A protein surface that mixes exposed hydrophobic side chains with charged ones poses a chemical problem: a binder has to cover the greasy parts without stranding charges away from water. The site considered here, on a phosphotyrosine protein phosphatase I domain-containing protein from Paenibacillaceae, presented such a mixture along two mostly helical stretches.

Target sequence: MRILFVCTGNTCRSPMAEAFLRELSAERGLRLEVRSAGVSTVDGLPVSRHALQVLENNGIAHKGSSTPASGGLLQWADLVLTMTSSHKQALLRYWPEASGKVHTLKEYASPGQDGAAGELDRHYSERMIAQSLGRGPDDALERRIRELERQLPHPDIADPYGGSYEDYARCAEEIREALSSLLERPEFQAGPSGEGQG

The starting design, a helical minibinder of 90 residues: SEARDRRSLDTYLNVVLRLHVLLADATRVAEVDKIYSDLQAVGEKLRGLREQAAGSRRLVDEIDEALRFVEELLEKAAAKRRELARAAGQ

Predicted starting complex, target first:
Amino acid sequence: MRILFVCTGNTCRSPMAEAFLRELSAERGLRLEVRSAGVSTVDGLPVSRHALQVLENNGIAHKGSSTPASGGLLQWADLVLTMTSSHKQALLRYWPEASGKVHTLKEYASPGQDGAAGELDRHYSERMIAQSLGRGPDDALERRIRELERQLPHPDIADPYGGSYEDYARCAEEIREALSSLLERPEFQAGPSGEGQG
Amino acid sequence: SEARDRRSLDTYLNVVLRLHVLLADATRVAEVDKIYSDLQAVGEKLRGLREQAAGSRRLVDEIDEALRFVEELLEKAAAKRRELARAAGQ
């Protein structure tokens, strides 16, 4: 399976996602071809120093530079994973035919959350109505809201650009968590097509 | 003040509109009964606000329009309750 990560410049988020998935794939014995690109970049820009340091601190050597997204890369990919909804919209503006394979990473990594999102919306309505009518807080309702809020993913992975090493490290942890969830999807489940037992 | 009363009206209108959406989606008698009770409660809040705002004819007219909508929704809720109860009892 061929996977393409996309962010803006291909110097921060998508290089880290590429490197982490390559590591996780190797650890799990998966055969994934992984690349990354940017929606607003040029060829050959260096990966951010903080992103390289995060990867190095995780034992990963990364040797790459920025690449612009292109029709050829989108055609090469079986799955395109963007860091944000804005990246997805930028790709689909130029390549609308790719709509079936372009998703945000966090949304694609967390299938089956639609019921939880609907329940949370109803609970927000109940809280607002109760507050507006002068009723006190409902502890059970508030606990359920907090539980659902923890369950639902953030829609986007925050841009660490211009931040500290610690900002990049937090971004990397968010990416790594999303990638671990991604690999729980049935299409990535262990059932290697290899001949040997291992 | 009239500004505070207008903010209260906006708050109660938001409640009425949200209850309208919840009523459209309700599938159980218990849900409709809760919505009916909340409609009655916001109607009481609007009536209290009407007394408080009696010096502003424009605000009273807006509150009266909101109260008419609440009465319409109470009628719809009662009708929906009968429909759901018939389906469950048949």

All structures and binding outcomes described here were computed, and none was measured.

At the start, V15 and L19 on binder helix 1 rested against target I129, and T11 against target S132. Binder R18 lay along target S125 and M128, hydrogen bonding to the serine. From helix 2, D38, A41, V42 and K45 gathered around target L133, with D38 also meeting target I129 and forming a salt bridge to R135. Each round tested one substitution in the working design, meaning the best design up to that point.

## Round 1: L17->A

L17->A, on binder helix 1, was predicted to strengthen binding. The leucine had made no stable contact with the target, whereas the alanine sat against target R93. The smaller side chain may have let the helix settle closer to that arginine. A17 became part of the working design.

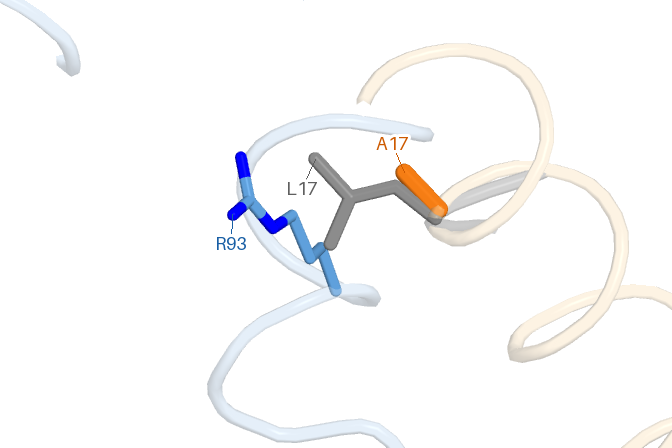
L17->A beside target R93, with the old binder laid onto the new pose; the old side chain is gray, the new one orange and the target residue blue. The close-ups each come from a single predicted structure, whose polar contacts are dashed; a bond that most other predictions lack is treated as absent in the text.

## Round 2: V42->L

The modelled interaction got weaker with V42->L on helix 2, so valine stayed. Both side chains contacted target L133, and binder R18 even gained a salt bridge to target D121. The contacts did not explain the loss, although leucine's longer reach may have fitted less well.

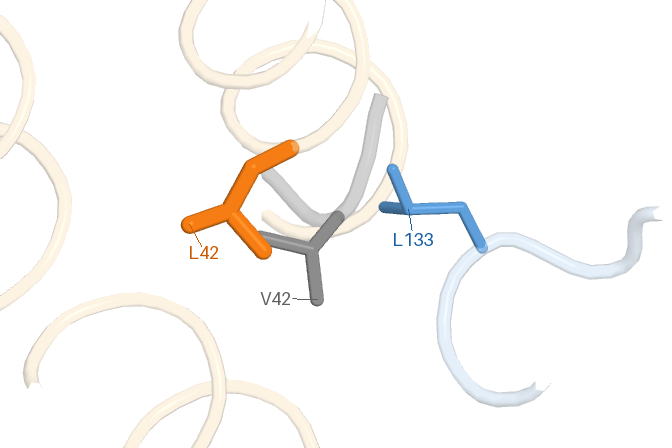
V42->L shown with target L133.

## Round 3: V15->P

V15->P, on helix 1, was expected to reduce affinity sharply and was dropped. Valine had rested on target I129, but the proline variant could not be placed reliably on the target. Proline lacks the backbone NH needed for helical hydrogen bonding, so it probably distorted this contact helix.

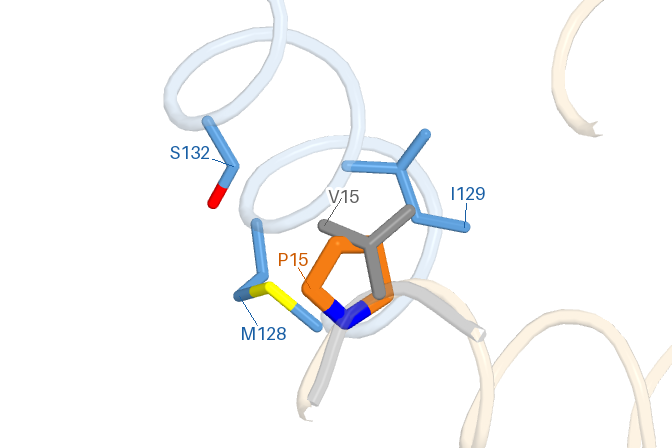
V15->P laid onto the earlier design's pose, with target M128, I129 and S132.

## Round 4: L22->A

Further along helix 1, L22->A was predicted to weaken binding. Leucine had lain against target R122 and S125, while alanine held no lasting contact, and binder A17 also lost its contact with target R93. A methyl group was apparently too short to span the gap. The working design kept L22.

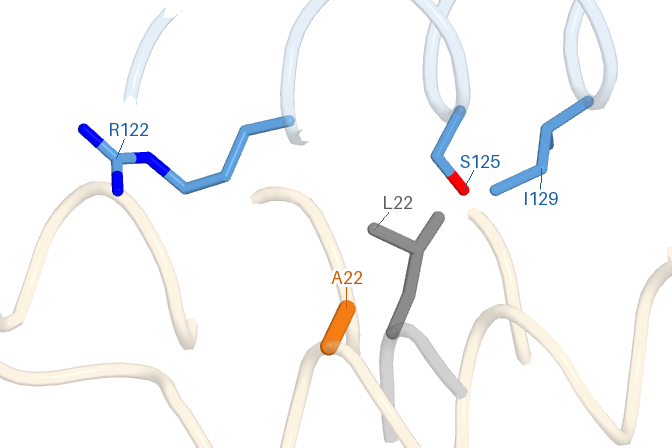
L22->A with target R122, S125 and I129.

## Round 5: D25->K

The charge reversal D25->K, on helix 1, left predicted affinity about the same and was not adopted. Aspartate had only grazed target S99. Lysine formed a salt bridge with target D121, as did binder R18, but it also came near the positive charge of target K88. Attraction and repulsion may have cancelled.

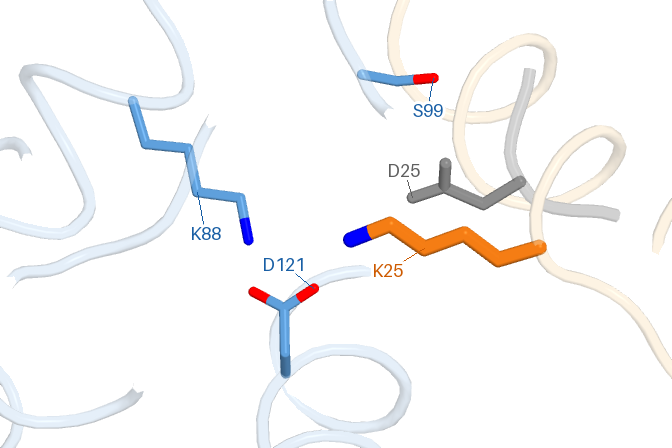
D25->K among target K88, S99 and D121.

## Round 6: K34->Y

With K34->Y on helix 2, the modelled interaction got much weaker, and lysine was retained. K34 had sat close to target R135, so removing its charge might have seemed helpful, yet the variant had no dependable bound arrangement. The contacts offered no explanation; a bulky ring may simply have been hard to accommodate.

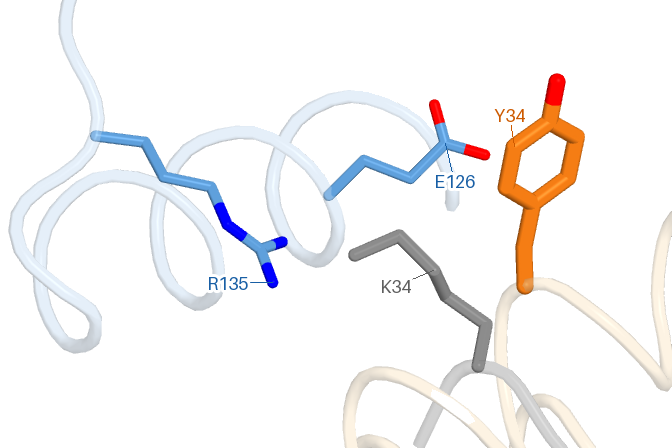
K34->Y with target E126 and R135.

## Round 7: V42->I

V42->I was expected to reduce affinity and was set aside. Isoleucine preserved the helix 2 contact with target L133. Elsewhere, binder D10 gained a salt bridge to target R93 and binder R18 a hydrogen bond to target Q89, while binder T11 came away from target S132. Together with round 2, this suggested that position 42 had little room for an extra carbon.

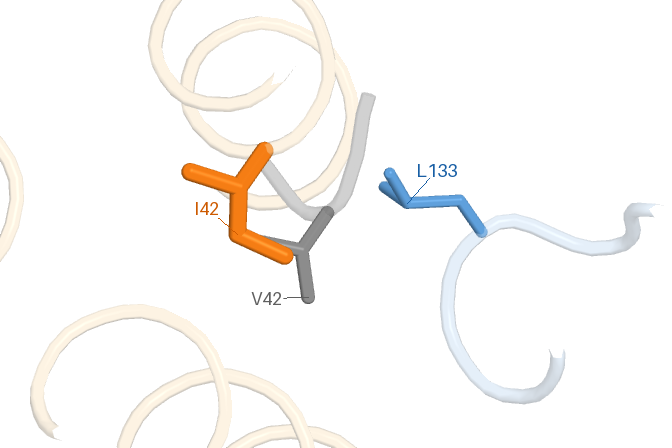
V42->I next to target L133.

## Round 8: R18->Q

Predicted binding was essentially unchanged by R18->Q on helix 1. In the working design, arginine lay across target S125, M128 and I129. Glutamine kept the latter two contacts and hydrogen bonded to S125, while binder K34 was no longer close to target R135. A positive charge at position 18 therefore seemed dispensable, but with nothing gained, R18 stayed.

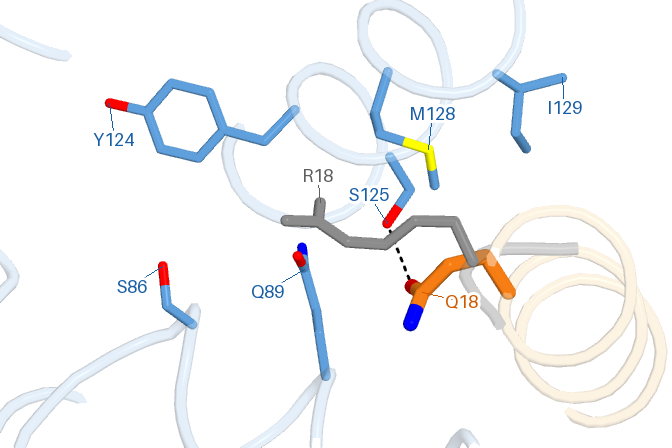
R18->Q with target residues including S125, M128 and I129.

## Round 9: R18->F

At the same position, R18->F weakened the modelled interaction and was not kept. Phenylalanine touched target S125, M128 and I129, as arginine had, and added Q89. Touching more residues was not enough, perhaps because a rigid ring with no hydrogen bonding groups suited this partly polar patch poorly.

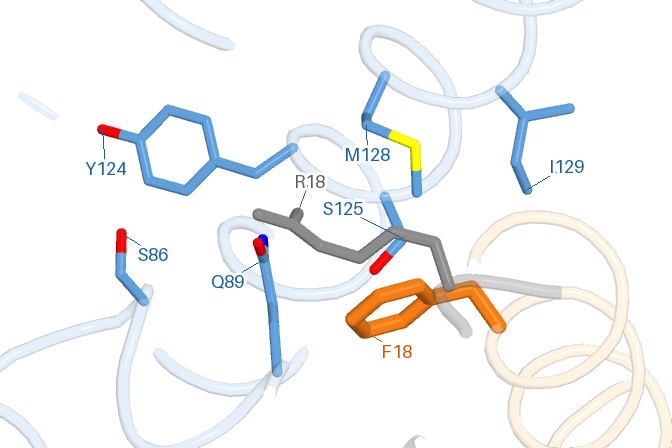
R18->F with target residues including Q89, S125, M128 and I129.

## Round 10: R18->Y

R18->Y was predicted to weaken binding greatly, leaving arginine in place. Where R18 had stretched over target S125, M128 and I129, the tyrosine variant gave no trustworthy complex to inspect. The series suggested a preference for flexible polar chains over rings, though it did not reveal why tyrosine fared worse than phenylalanine.

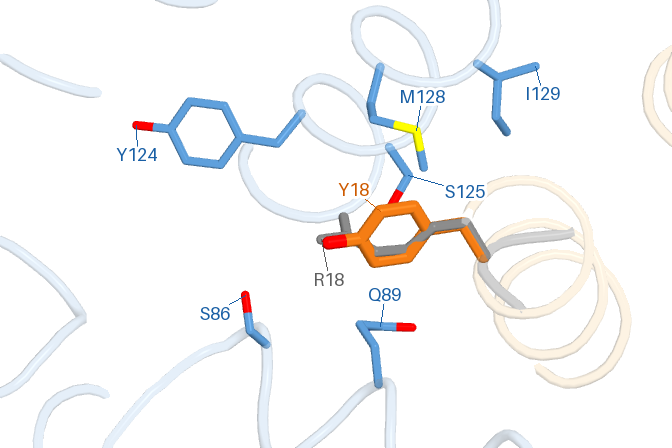
R18->Y laid onto the earlier design's pose, near target Q89, S125, M128 and I129.

## Round 11: L22->N

Expected affinity fell with L22->N on helix 1, and the substitution was discarded. Leucine's contacts with target R122 and S125 gave way to a faint brush with S125 and I129. Asparagine has a branched outline much like leucine's, so the loss pointed to a need for nonpolar character as well as size.

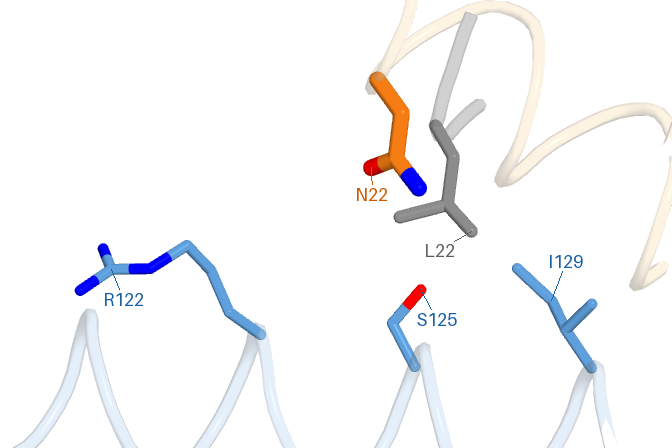
L22->N alongside target R122, S125 and I129.

## Round 12: L22->Q

L22->Q, which supplied a longer amide, was also predicted to weaken binding. Glutamine only skimmed target S125, E126 and I129. Binder A17, H20 and V21 lost their contacts with target R93, P96 and L92, respectively. Leucine, which was retained, may thus have helped to seat a whole stretch of helix 1 by leaning on target R122 and S125.

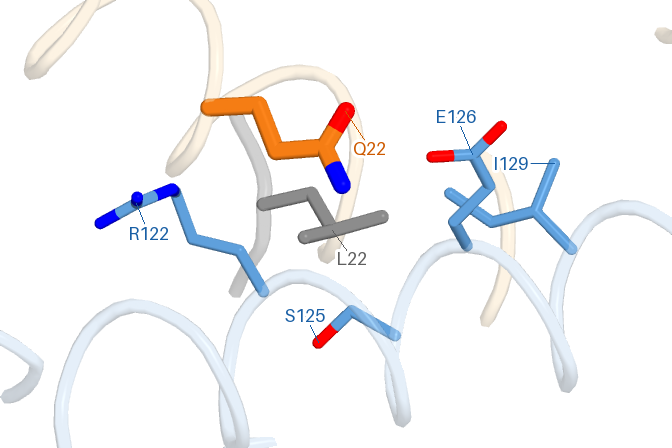
L22->Q with target R122, S125, E126 and I129.

## Round 13: H20->A

The modelled interaction became weaker after H20->A on helix 1. Histidine had rested against target P96, which alanine scarcely reached. A flat ring can lie well against proline's ring, and losing that shared surface was the likely cost. H20 remained.

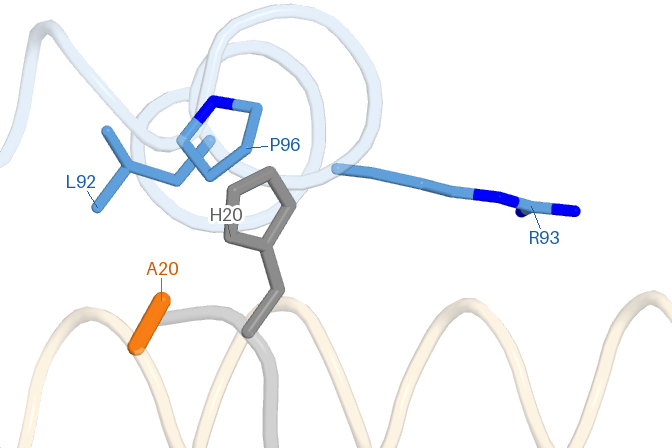
H20->A with target L92, R93 and P96.

## Round 14: L22->S

L22->S was expected to reduce affinity, so the working design again kept leucine. Serine, both small and polar, made no persistent contact in place of those with target R122 and S125. All the replacements at this position were consistent with a need for a sizeable hydrocarbon side chain, plausibly one lying along the nonpolar stem of target R122.

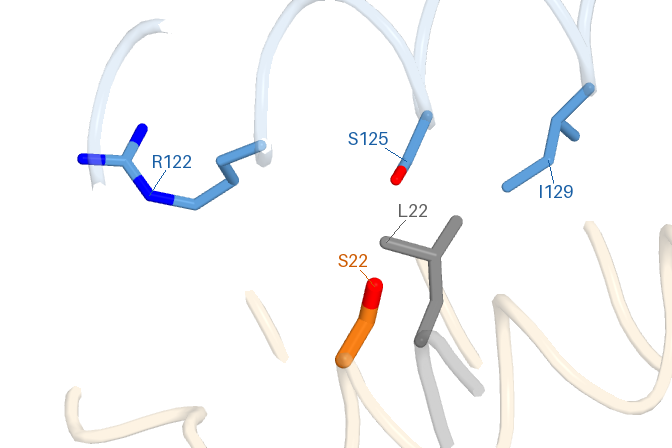
L22->S near target R122, S125 and I129.

## Round 15: F69->K

On helix 3, F69->K was predicted to strengthen binding greatly, and it joined A17 in the working design. Neither residue made a stable target contact in this round, although binder D10 gained a salt bridge to target R93. That bridge had also appeared in round 7 without a net benefit, so the contacts did not fully explain the gain. Lysine may have suited the binder's surface better or improved longer-range electrostatics.

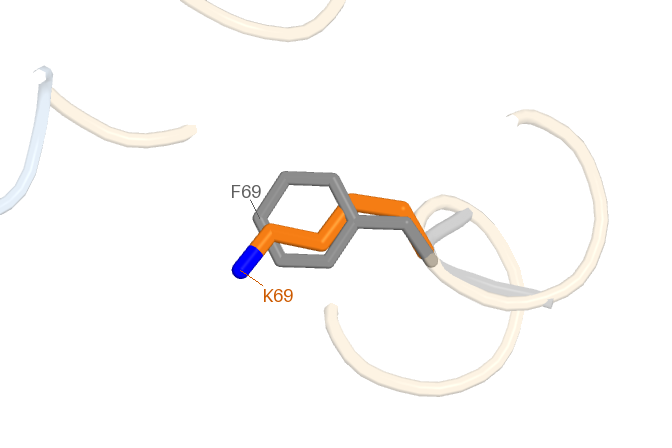
F69->K, with the old binder laid onto the new pose and no target residue close enough to be drawn.

## Round 16: A24->I

A24->I, on helix 1, was expected to enhance affinity and was carried forward. Alanine had just reached target S99, while isoleucine brushed P96 and E97 as well. These contacts remained light, but the larger hydrophobic group may have covered more of the interface's rim.

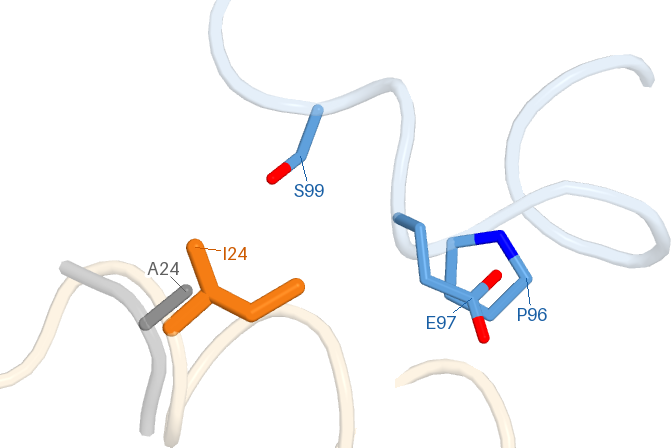
A24->I with target P96, E97 and S99.

## Round 17: D10->V

D10->V, earlier on helix 1, made the modelled interaction weaker, and aspartate was kept. Valine gave up the salt bridge to target R93 and found no steady partner. Binder D38 also lost contact with target L133, while binder D25 gained a hydrogen bond to target S99. The missing charge pair was the simplest explanation.

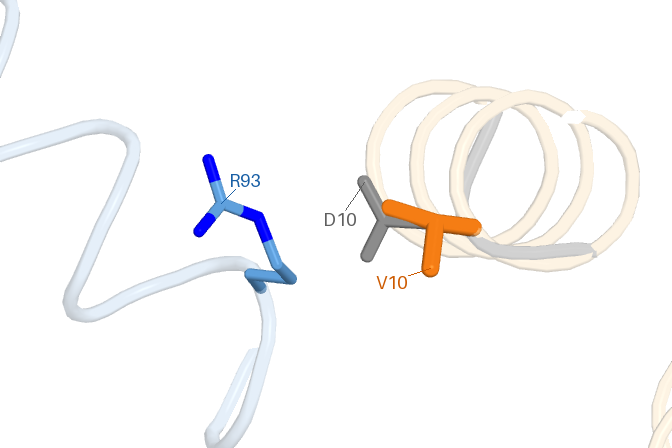
D10->V beside target R93.

## Round 18: I24->T

I24->T was predicted to weaken binding, so isoleucine stayed. Of its light contacts with target P96, E97 and S99, threonine retained only the last. Both residues branch at the beta carbon, so this result, like the comparison with alanine, suggested that nonpolar bulk was what mattered at this point on helix 1.

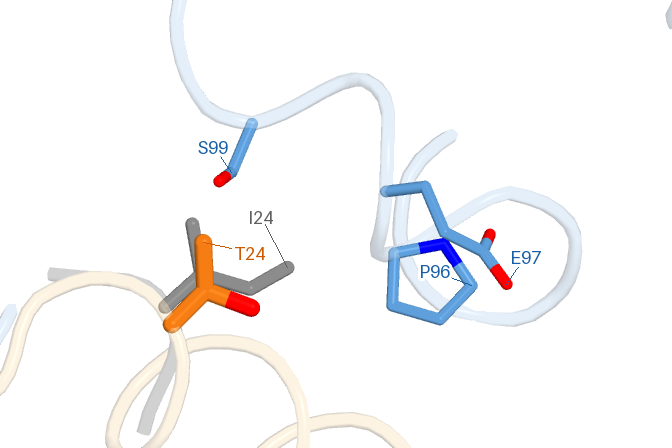
I24->T with target P96, E97 and S99.

## The final design

The best design overall combined L17->A, F69->K and A24->I, and its modelled interaction was much stronger than that of the start. Its interface was predicted with confidence and included a salt bridge between binder K69 and target E97, which had not been evident when the lysine was introduced.

Final sequence: SEARDRRSLDTYLNVVARLHVLLIDATRVAEVDKIYSDLQAVGEKLRGLREQAAGSRRLVDEIDEALRKVEELLEKAAAKRRELARAAGQ

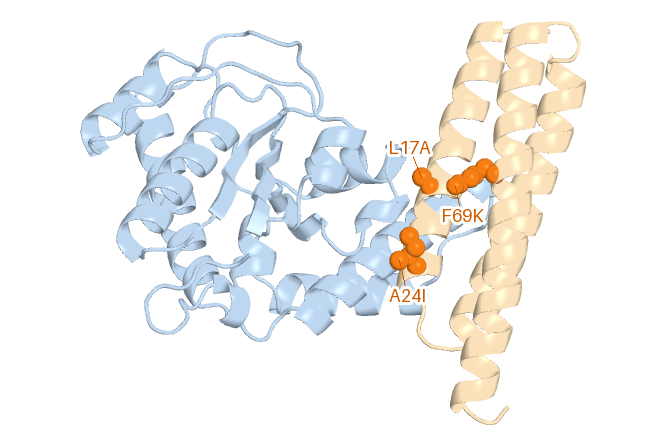
The whole final complex, with the target pale blue, the binder pale orange and the side chains that differ from the start as orange spheres.

## What this target wanted from a binder

Helix 1 carried most of the modelled interface. On one side, binder V15, R18, L19 and L22 covered the target stretch from R122 to I129, and T11 met target S132. On the other, binder D10, L13, N14 and A17 surrounded target R93, while H20 and V21 met the region around target P96. Helix 2 covered target L133 with D38, V42 and K45, and paired D38 with target R135. Several of these positions were never varied, so their preferences remained untested.

The predictions favored nonpolar side chains sized to their places on the binder: alanine at 17, leucine at 22, isoleucine at 24 and valine at 42. They also favored an acid at 10, histidine over alanine at 20, a flexible polar chain such as arginine or glutamine at 18, and lysine over phenylalanine at 69. They disfavored small or polar residues at 22 and 24, extra bulk at 42 and phenylalanine at 18. The largest predicted losses, and so the clearest things to avoid, were proline at 15 and tyrosine at 18 or 34.